# Computational notebook: an antibody Fv against a sigma-70 region 4 domain-containing protein

Target, sigma-70 region 4 domain-containing protein from Sphingomonadales: MEAALLALPRLTREVFLAHRIDDLSYAEIAEVTGLSVRQIERRMADALYGLHSALQGRPLRRRWWWGWR

First parent sequence, an antibody Fv with a heavy chain (HC) and a light chain (LC), each numbered sequentially: VH: EVQLVESGGGLVQPGGSLRLSCAASGFTFSNAKMNWVRQAPGKGLEWVGFIENKANGETTEYSTSVKGRFTISRDNSKNTLYLQMNSLRAEDTAVYYCARDYRIMNSVFWGQGTLVTVSS VL: DIQMTQSPSSLSASVGDRVTITCRASSSVSSVHWYQQKPGKAPKLLIYDASDLRSGVPSRFSGSGSGTDYTLTISSLQPEDFATYYCQQRDNGIWTFGQGTKLEIK

In silico complex, binder last:
Amino acid sequence: MEAALLALPRLTREVFLAHRIDDLSYAEIAEVTGLSVRQIERRMADALYGLHSALQGRPLRRRWWWGWR
Amino acid sequence: EVQLVESGGGLVQPGGSLRLSCAASGFTFSNAKMNWVRQAPGKGLEWVGFIENKANGETTEYSTSVKGRFTISRDNSKNTLYLQMNSLRAEDTAVYYCARDYRIMNSVFWGQGTLVTVSS
Amino acid sequence: DIQMTQSPSSLSASVGDRVTITCRASSSVSSVHWYQQKPGKAPKLLIYDASDLRSGVPSRFSGSGSGTDYTLTISSLQPEDFATYYCQQRDNGIWTFGQGTKLEIK
């Protein structure tokens, strides 16, 4: 799981974690990043694709996000 | 428009107590991790502590300089962050800022601060 | 318990000068962020993650470094750049600031 997250492009990983761990809406992420909501949706799709096998049956660890960056 | 407005600062005697408030608007407050940071007159920035967002359990952490004396809390229904300061000392004299903290892009938004003066 | 030490503590410079401020962590940190603060104002984030420029910050500001040693550079100093600068680390959600570098007009 952690290795798969680190393999994502940094902004794609940050968008994914912001939405999934910090409960930010796509609109909130768009405001912070300066990206459009459509761009946020694309990055979420890319993240889910890149994490597909690692997400099966395994929840994300919230403590990993605390140490990240 | 995002706003953070601190209030509750003033003059207090050593050993006294004071509660600061930080009124938030323009964003979903319950999704934001919040920090307190202080700055003594003419001095540098000093982190006081944080409180997590609702999704991450609203847990708190404090700097060693204030742990045991200060308590950070939040009321998400009122969009308000609090800092309860007890057993105040002269070295707690500072401007106190609240800061919204999103992990993504290390995004931080600061209030304008409220002055606390601890003096006899 | 990480300590952040900035050098120099103060600096006099002229408009047009190239200025470099350093920040050293007592042990390796994930990254360092740089703030500008003018008197009576809240700090403003300039650089995050060592080298990434915040939106709206002029390109004359740049940052570099990793591990324990980080720098902020202003390539051609402007009148509005006279301020105090702080480095910051945020590992484990705990914020540690450097003591600050006051940049004054010569």

Every structure and binding outcome below was computed from modelled complexes of target and binder; none was measured.

## HC Asn56, Tyr102 and Met105

This variant changed HC asparagine 56 to aspartate, tyrosine 102 to arginine and methionine 105 to phenylalanine. It was a far poorer predicted binder, and the parent sequence was kept. In the parent, HC Asn56 (CDR-H2) hydrogen-bonded to target Asp22 and Arg62, while in CDR-H3 Tyr102 lay against target Leu24 and Val32, and Met105 against Leu11 and Thr33. The variant gave no reliable pose, so its new contacts are unknown. Arginine's charge probably suited the nonpolar Leu24 and Val32 poorly.

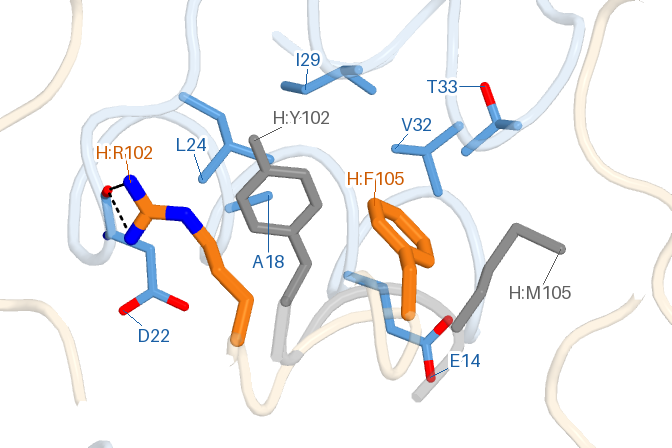
HC Met105 to Phe and Tyr102 to Arg, old side chains in gray and new ones in orange, near target Glu14, Leu24, Val32 and Thr33 in blue. Throughout, dashed lines are the polar contacts of just the one model drawn; the text follows the consensus of the predictions, so the two can differ.

## HC Asn53 and Arg103, LC Ser30

HC asparagine 53 to aspartate, HC arginine 103 to isoleucine and LC serine 30 to arginine together made the modelled interaction much weaker. The parent sequence stayed. HC Arg103 had formed a salt bridge with target Asp22 and lain against Trp65; HC Asn53 had hydrogen-bonded to the backbone of Asp22, and LC Ser30 had rested on Arg69. No dependable pose emerged to show what replaced these contacts. Isoleucine gave up the positive charge at HC 103, a likely cost beside an aspartate.

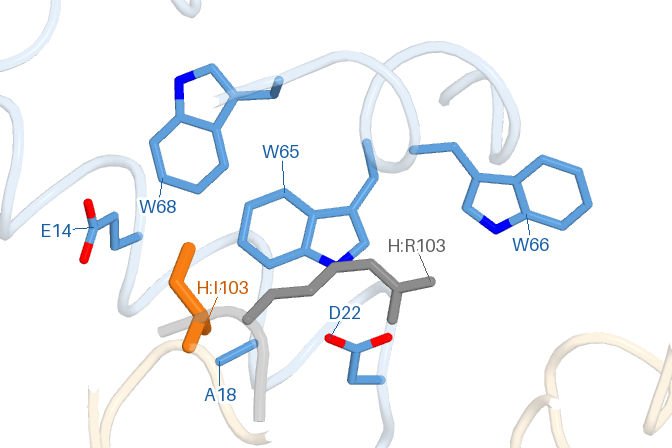
HC Arg103 to Ile, with the variant laid onto the earlier design's pose, near target Asp22, Trp65 and Trp66.

## HC Asn31, Ala55, Ile104 and Met105

Four HC changes came together: asparagine 31 to tryptophan, alanine 55 to aspartate, isoleucine 104 to valine and methionine 105 to asparagine. The result was a much poorer predicted binder, and it was not carried forward. In the parent, Asn31 hydrogen-bonded to target Glu28 and the backbone of Asp23, Ala55 sat against Asp23, and Ile104 reached Glu14, Val15, Ala18, Val32 and Thr33. The variant's own pose was too uncertain to read. Aspartate 55 may have been repelled by the like charge of target Asp23.

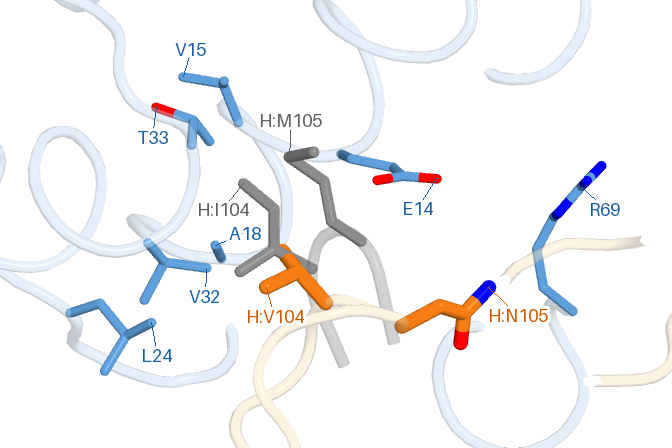
HC Ile104 to Val and Met105 to Asn, with the variant laid onto the earlier design's pose, near target Glu14, Val15, Val32 and Thr33.

## HC Asn56 and Ile104, LC Ser30

With HC asparagine 56 to glutamate, HC isoleucine 104 to leucine and LC serine 30 to glutamine, predicted binding fell sharply, and the parent sequence was retained. HC Asn56 had hydrogen-bonded to both target Asp22 and Arg62. Glutamate could have suited the arginine, but its charge probably clashed with the aspartate. Without a trustworthy pose, the three changes cannot be told apart.

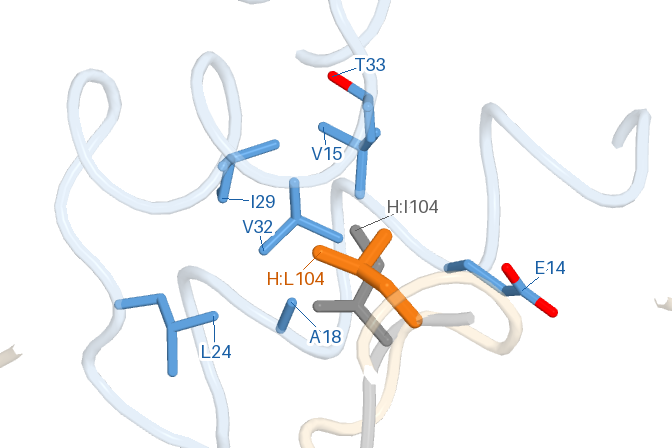
HC Ile104 to Leu, near target Glu14, Val15, Ala18 and Val32.

## HC Tyr102 and Ile104, LC Asp49 and Gly93

HC tyrosine 102 to methionine, HC isoleucine 104 to leucine, LC aspartate 49 to alanine and LC glycine 93 to leucine left predicted binding about level, so the parent sequence stayed. HC Met102 kept target Leu24 but lost Val32. HC Leu104 exchanged Val15 for Ile29 and held its other contacts. LC Ala49 lost the salt bridge with target Arg10, but also removed a negative charge near Glu14, which may be why the loss cost little. LC 93 had no steady contact before or after.

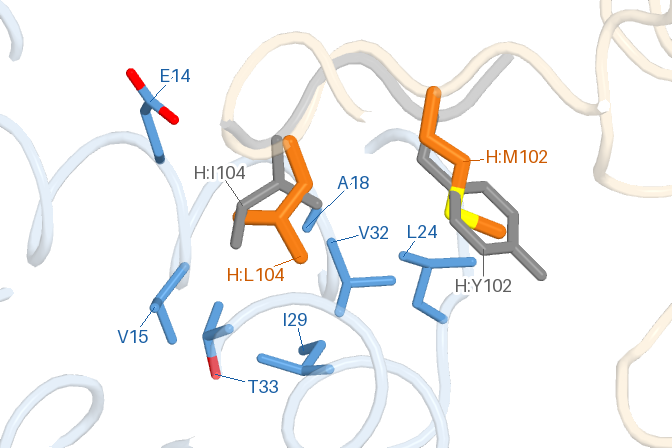
HC Ile104 to Leu and Tyr102 to Met, near target Val15, Leu24, Ile29 and Val32.

## HC Ile104 and LC Arg54

HC isoleucine 104 to valine and LC arginine 54 to lysine gave a better predicted binder, which became the parent sequence. The smaller HC Val104 kept target Glu14, Val32 and Thr33 but lost Val15 and Ala18. As the pose shifted, HC Arg103 left Trp65 and settled against Leu17 and Ala18, perhaps filling space the valine had freed. LC 54 touched nothing steadily in either version, and the two changes were not separated.

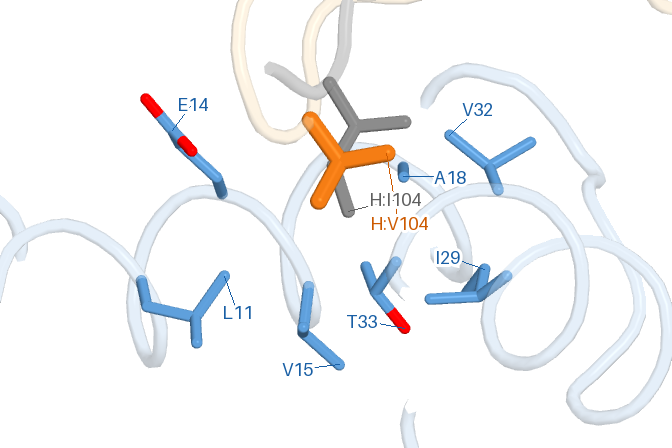
HC Ile104 to Val, near target Glu14, Val15, Ala18 and Val32.

## HC Thr28, Met105 and Ser107

Changing HC threonine 28 to aspartate, methionine 105 to lysine and serine 107 to histidine weakened the modelled interaction, and the parent sequence was kept. Thr28, in CDR-H1, had hydrogen-bonded to target Glu28; Asp28 put a like charge there instead, a probable penalty. Lys105 kept its backbone hydrogen bond to Glu14 but traded Thr33 for Leu11. His107 gained contact with Val32, while HC Val104 lost it.

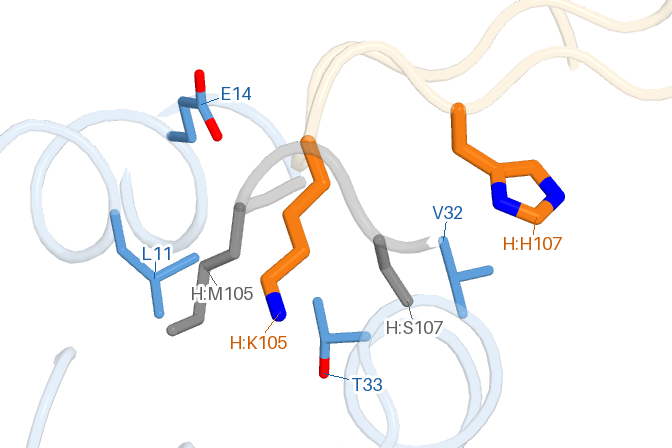
HC Met105 to Lys and Ser107 to His, near target Leu11, Glu14, Val32 and Thr33.

## HC Val104 and LC Ser30

HC valine 104 to isoleucine, with LC serine 30 to lysine, made a poorer predicted binder and was not adopted. Ile104 regained target Val15 and Ala18, but HC Arg103 lost Leu17 and Ala18. LC 30 had no steady contact either way. The contacts do not clearly explain the decline.

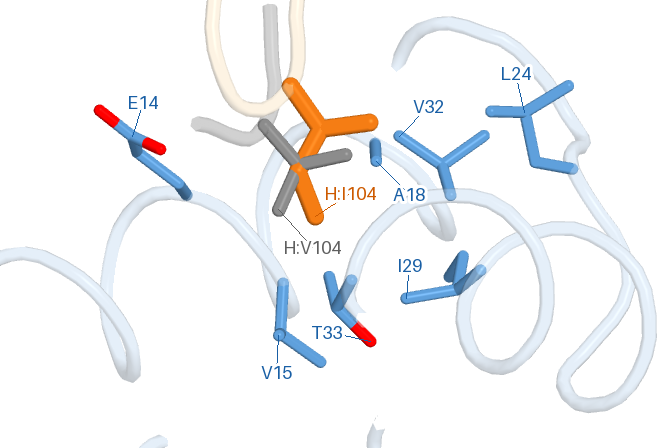
HC Val104 to Ile, near target Glu14, Val15, Ala18 and Val32.

## HC Asp101 and Val104, LC Asp52

HC aspartate 101 to glutamate, HC valine 104 to isoleucine and LC aspartate 52 to glycine produced a stronger modelled interaction, and this variant became the parent sequence. HC Ile104 again reached target Val15 and Ala18, this time in different company. HC Val2 gained Glu31 and HC Ser107 gained Val32, while HC Asn31, Asn53 and Ala55 each lost a contact. Neither HC 101 nor LC 52 had a steady partner before or after, so the source of the gain is unclear.

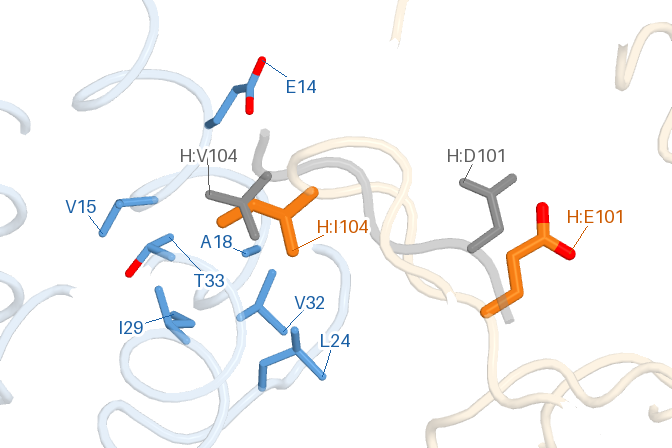
HC Val104 to Ile and Asp101 to Glu, near target Glu14, Val15, Ala18 and Val32.

## HC Phe27 and Ile104, LC Ser55

HC phenylalanine 27 to tyrosine, HC isoleucine 104 to tyrosine and LC serine 55 to leucine made a far poorer predicted binder; the parent sequence stayed. HC Tyr104 left target Glu14, Val15, Val32 and Thr33, kept Ala18, and moved onto Leu17, Ile21 and Asp22. Its larger, more polar side chain probably did not fit where isoleucine had been. The other two positions made only marginal contact throughout.

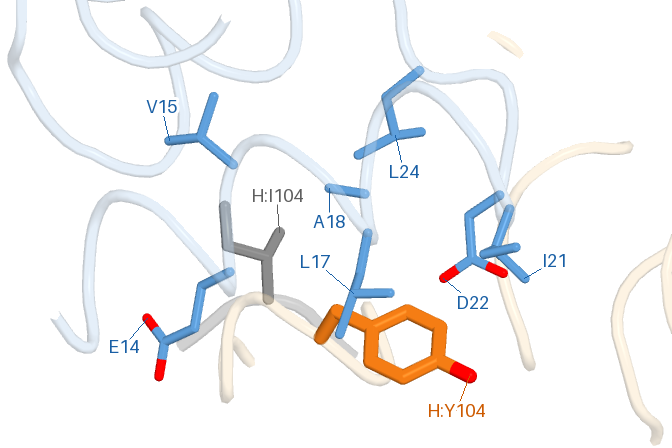
HC Ile104 to Tyr, near target Val15, Leu17, Ile21 and Asp22.

## HC Tyr102 and Ile104

HC tyrosine 102 to proline and isoleucine 104 to leucine weakened predicted binding severely, and neither was carried forward. Tyr102 had covered target Leu24 and Val32, and Ile104 the neighbouring patch from Glu14 to Ala18 and on to Val32 and Thr33. The variant's pose could not be relied on. Proline is much smaller than tyrosine and probably covered less of that surface.

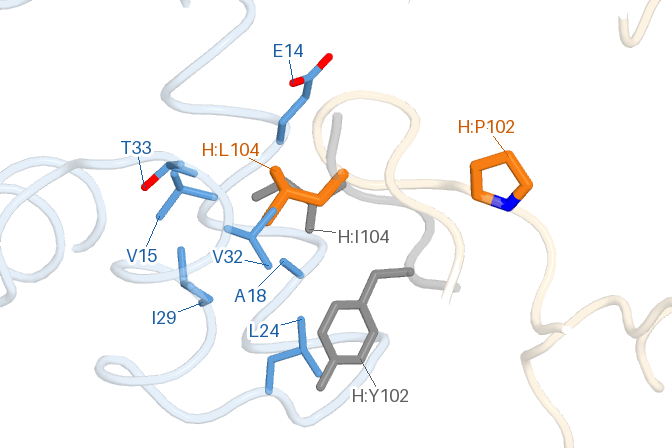
HC Ile104 to Leu and Tyr102 to Pro, near target Val15, Ala18, Leu24 and Val32.

## HC Arg103 and Phe109, LC Gly52 and Asp91

HC arginine 103 to lysine, HC phenylalanine 109 to leucine, LC glycine 52 to aspartate and LC aspartate 91 to serine gave a better predicted binder, the new parent sequence. HC Lys103 gave up its salt bridge with target Asp22, but lay against Trp65 and Trp66 and hydrogen-bonded to the backbone of Trp68. LC Asp52 formed a salt bridge with Arg10, and HC Glu52 formed one with Arg62. These opposite-charge pairs may have helped, though no single change can be credited.

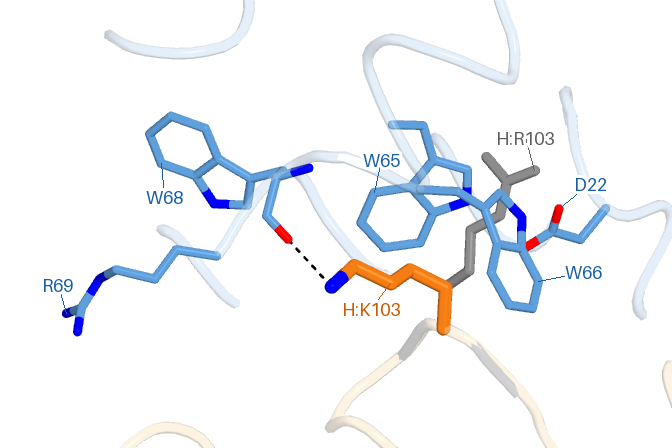
HC Arg103 to Lys, with the old binder laid onto the new pose, near target Asp22, Trp65, Trp66 and Trp68.

## HC Glu52, Arg100 and Glu101

HC glutamate 52 to aspartate, arginine 100 to glutamate and glutamate 101 to methionine left a far weaker modelled interaction, so the parent sequence was kept. All three positions lost their contacts: Glu52 its salt bridge with target Arg62, Arg100 its salt bridge with Glu31, and Glu101 its place against Trp66. Reversing the charge at HC 100, opposite Glu31, was probably costly. HC Thr28 also lost its hydrogen bonds to Glu28.

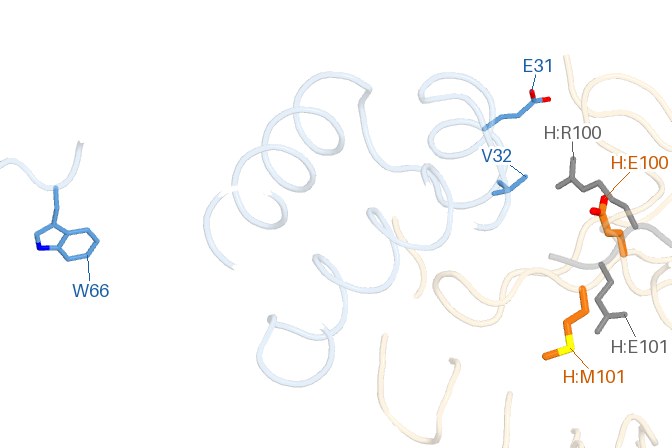
HC Arg100 to Glu and Glu101 to Met, near target Glu31, Val32 and Trp66.

## HC Glu101, Ile104 and Ser107

HC glutamate 101 to phenylalanine, isoleucine 104 to methionine and serine 107 to leucine made a much poorer predicted binder, which was set aside. Phe101 lost target Trp66. Met104 gave up Glu14, Val15, Thr33 and Trp65 for Leu17, Ile21, Asp22 and Trp68, perhaps because its longer side chain did not fit the same site. Leu107 kept Val32 and added Thr33, which did not offset the rest.

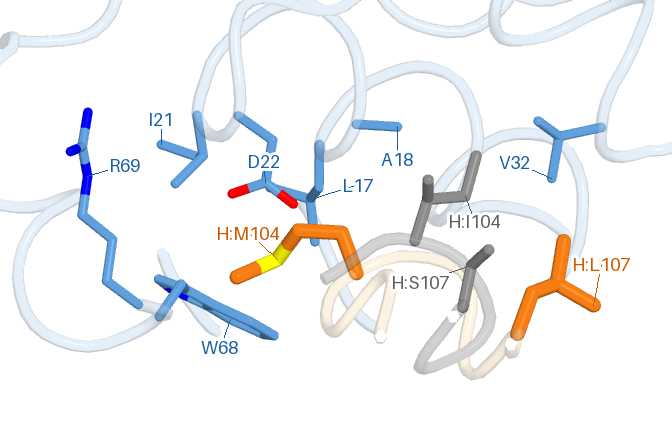
HC Ile104 to Met and Ser107 to Leu, near target Leu17, Ile21, Val32 and Trp68.

## HC Phe27, Tyr102 and Met105, LC Ser31

HC phenylalanine 27 to glycine, HC tyrosine 102 to leucine, HC methionine 105 to valine and LC serine 31 to alanine lowered predicted binding greatly; the parent sequence remained. HC Gly27 lost target Glu28, Leu102 lost Val32, and Val105 lost both its backbone hydrogen bond to Glu14 and its firm hold on Val32 and Thr33. The smaller HC side chains probably covered too little of the target. LC 31 had no steady contact.

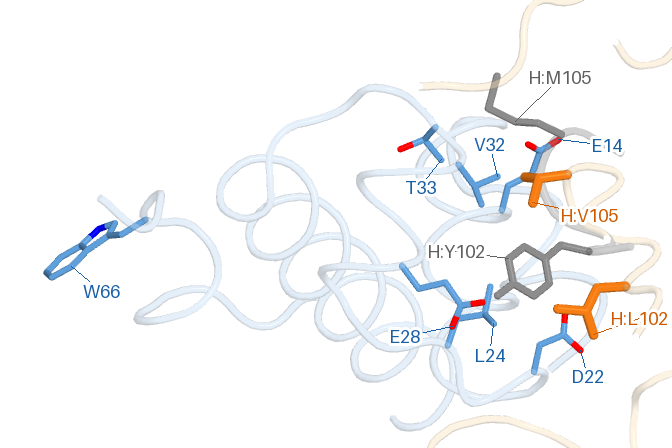
HC Met105 to Val and Tyr102 to Leu, near target Glu14, Leu24, Val32 and Thr33.

## LC Ser31 and Lys54

LC serine 31 to glutamate and lysine 54 to phenylalanine changed predicted binding very little, and the parent sequence stayed. Phe54 gained target Val32, a plausible nonpolar match, and LC Ser55 hydrogen-bonded to the backbone of Val32 and Thr33. Against that, LC Asp49 lost its salt bridge with Arg69, and HC Lys103 its hydrogen bond to the backbone of Trp68.

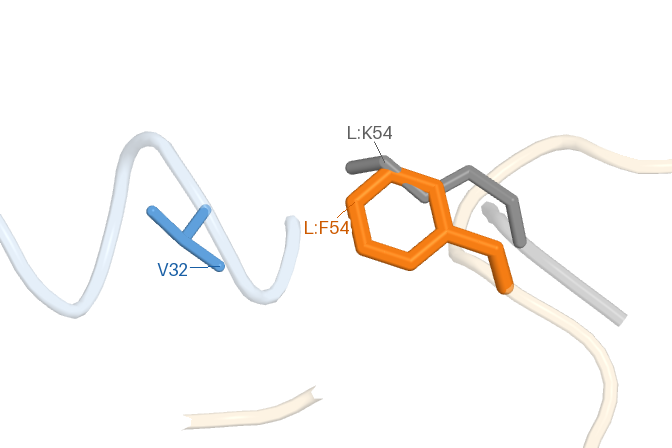
LC Lys54 to Phe, near target Val32.

## HC Lys103 and Met105, LC Ser30

HC lysine 103 to arginine, HC methionine 105 to glutamate and LC serine 30 to lysine gave a poorer predicted binder, and the parent sequence was retained. HC Arg103 recovered the salt bridge with target Asp22 but left the tryptophans. HC Glu105 lost its contacts with Val32 and Thr33 and put a like charge near Glu14, a likely source of repulsion. LC Lys30 lost a marginal contact with Arg69.

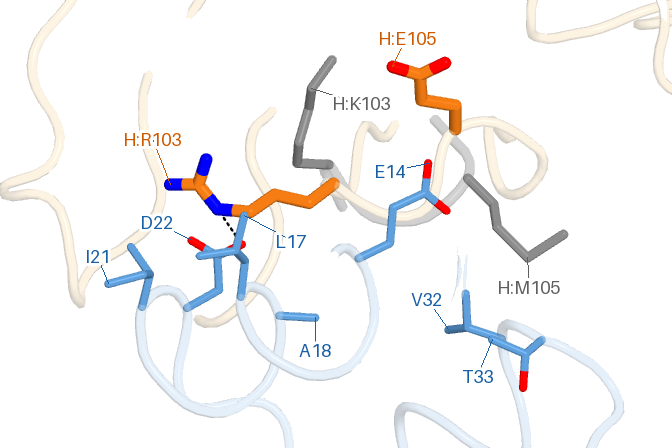
HC Lys103 to Arg and Met105 to Glu, near target Glu14, Asp22, Val32 and Thr33.

## HC Asn31, Lys103 and Ile104, LC Ser30

HC asparagine 31 to arginine, HC lysine 103 to phenylalanine, HC isoleucine 104 to leucine and LC serine 30 to tryptophan made the modelled interaction far weaker, so none was kept. There were gains: HC Arg31 formed a salt bridge with target Glu28, and LC Trp30 lay against Leu6, Trp68 and Arg69. But HC Phe103 left Trp65 and Trp66 for Leu17, Ala18, Ile21 and Asp22, and HC Leu104 lost Val15 and Trp65. Losing the positive charge at HC 103 may have mattered; the contacts alone do not settle it.

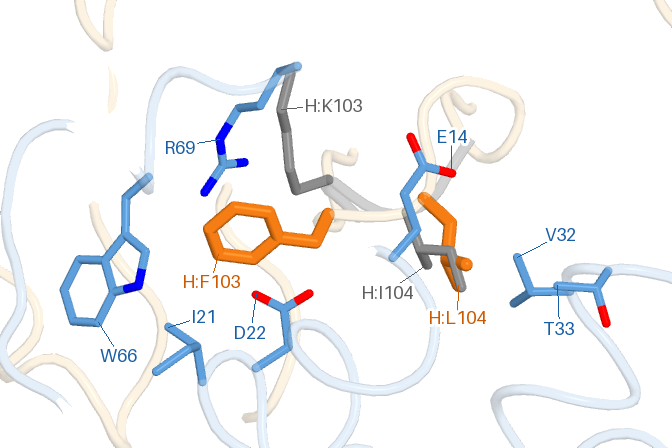
HC Lys103 to Phe and Ile104 to Leu, near target Asp22, Val32, Thr33 and Trp66.

## The best design

The best predicted binder was the parent sequence that arose with HC lysine 103 and LC aspartate 52. It was far better than the first parent by prediction, and differed from it at HC Glu101, Lys103 and Leu109 and at LC Lys54 and Ser91.

Final sequence: VH: EVQLVESGGGLVQPGGSLRLSCAASGFTFSNAKMNWVRQAPGKGLEWVGFIENKANGETTEYSTSVKGRFTISRDNSKNTLYLQMNSLRAEDTAVYYCAREYKIMNSVLWGQGTLVTVSS VL: DIQMTQSPSSLSASVGDRVTITCRASSSVSSVHWYQQKPGKAPKLLIYDASDLKSGVPSRFSGSGSGTDYTLTISSLQPEDFATYYCQQRSNGIWTFGQGTKLEIK

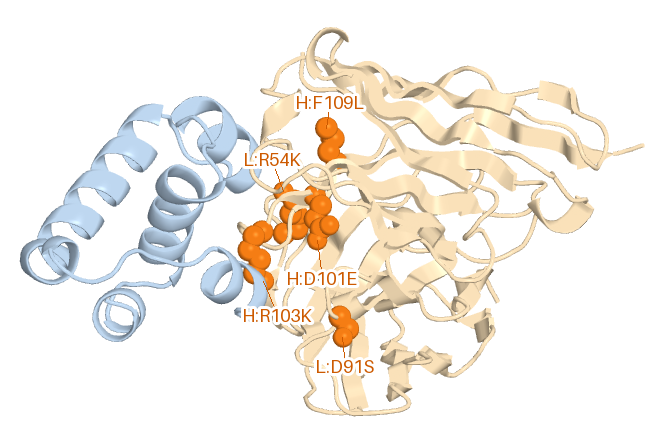
The whole final complex, target in pale blue and binder in pale orange, with side chains that differ from the start as orange spheres.

## What this target wants from a binder

The predictions favored a nonpolar centre in CDR-H3. At HC 104, isoleucine or valine served best, facing target Glu14, Val32 and Thr33; tyrosine and methionine appeared only in much poorer variants, and leucine did no better than break even. HC 102 favored tyrosine over Leu24 and Val32: methionine was tolerated once, while arginine, proline and leucine came with large losses. HC 105 favored methionine, since all five replacements accompanied weaker predictions.

Around that centre, charge mattered. HC 103 favored a positive side chain, with lysine in the best design beside the tryptophans. HC Arg100 suited target Glu31, and HC Glu52 suited Arg62. LC Asp49 and Asp52 paired with Arg10, but variants lacking one or the other still held level or improved, so they look helpful rather than essential. LC 54 was tolerant.

The thing to avoid was added negative charge near target Glu14, Asp22, Asp23 or Glu28, as at HC 105, 56, 55 and 28. Every such variant was a poorer predicted binder, though always with other changes alongside, so these remain leads rather than proven rules.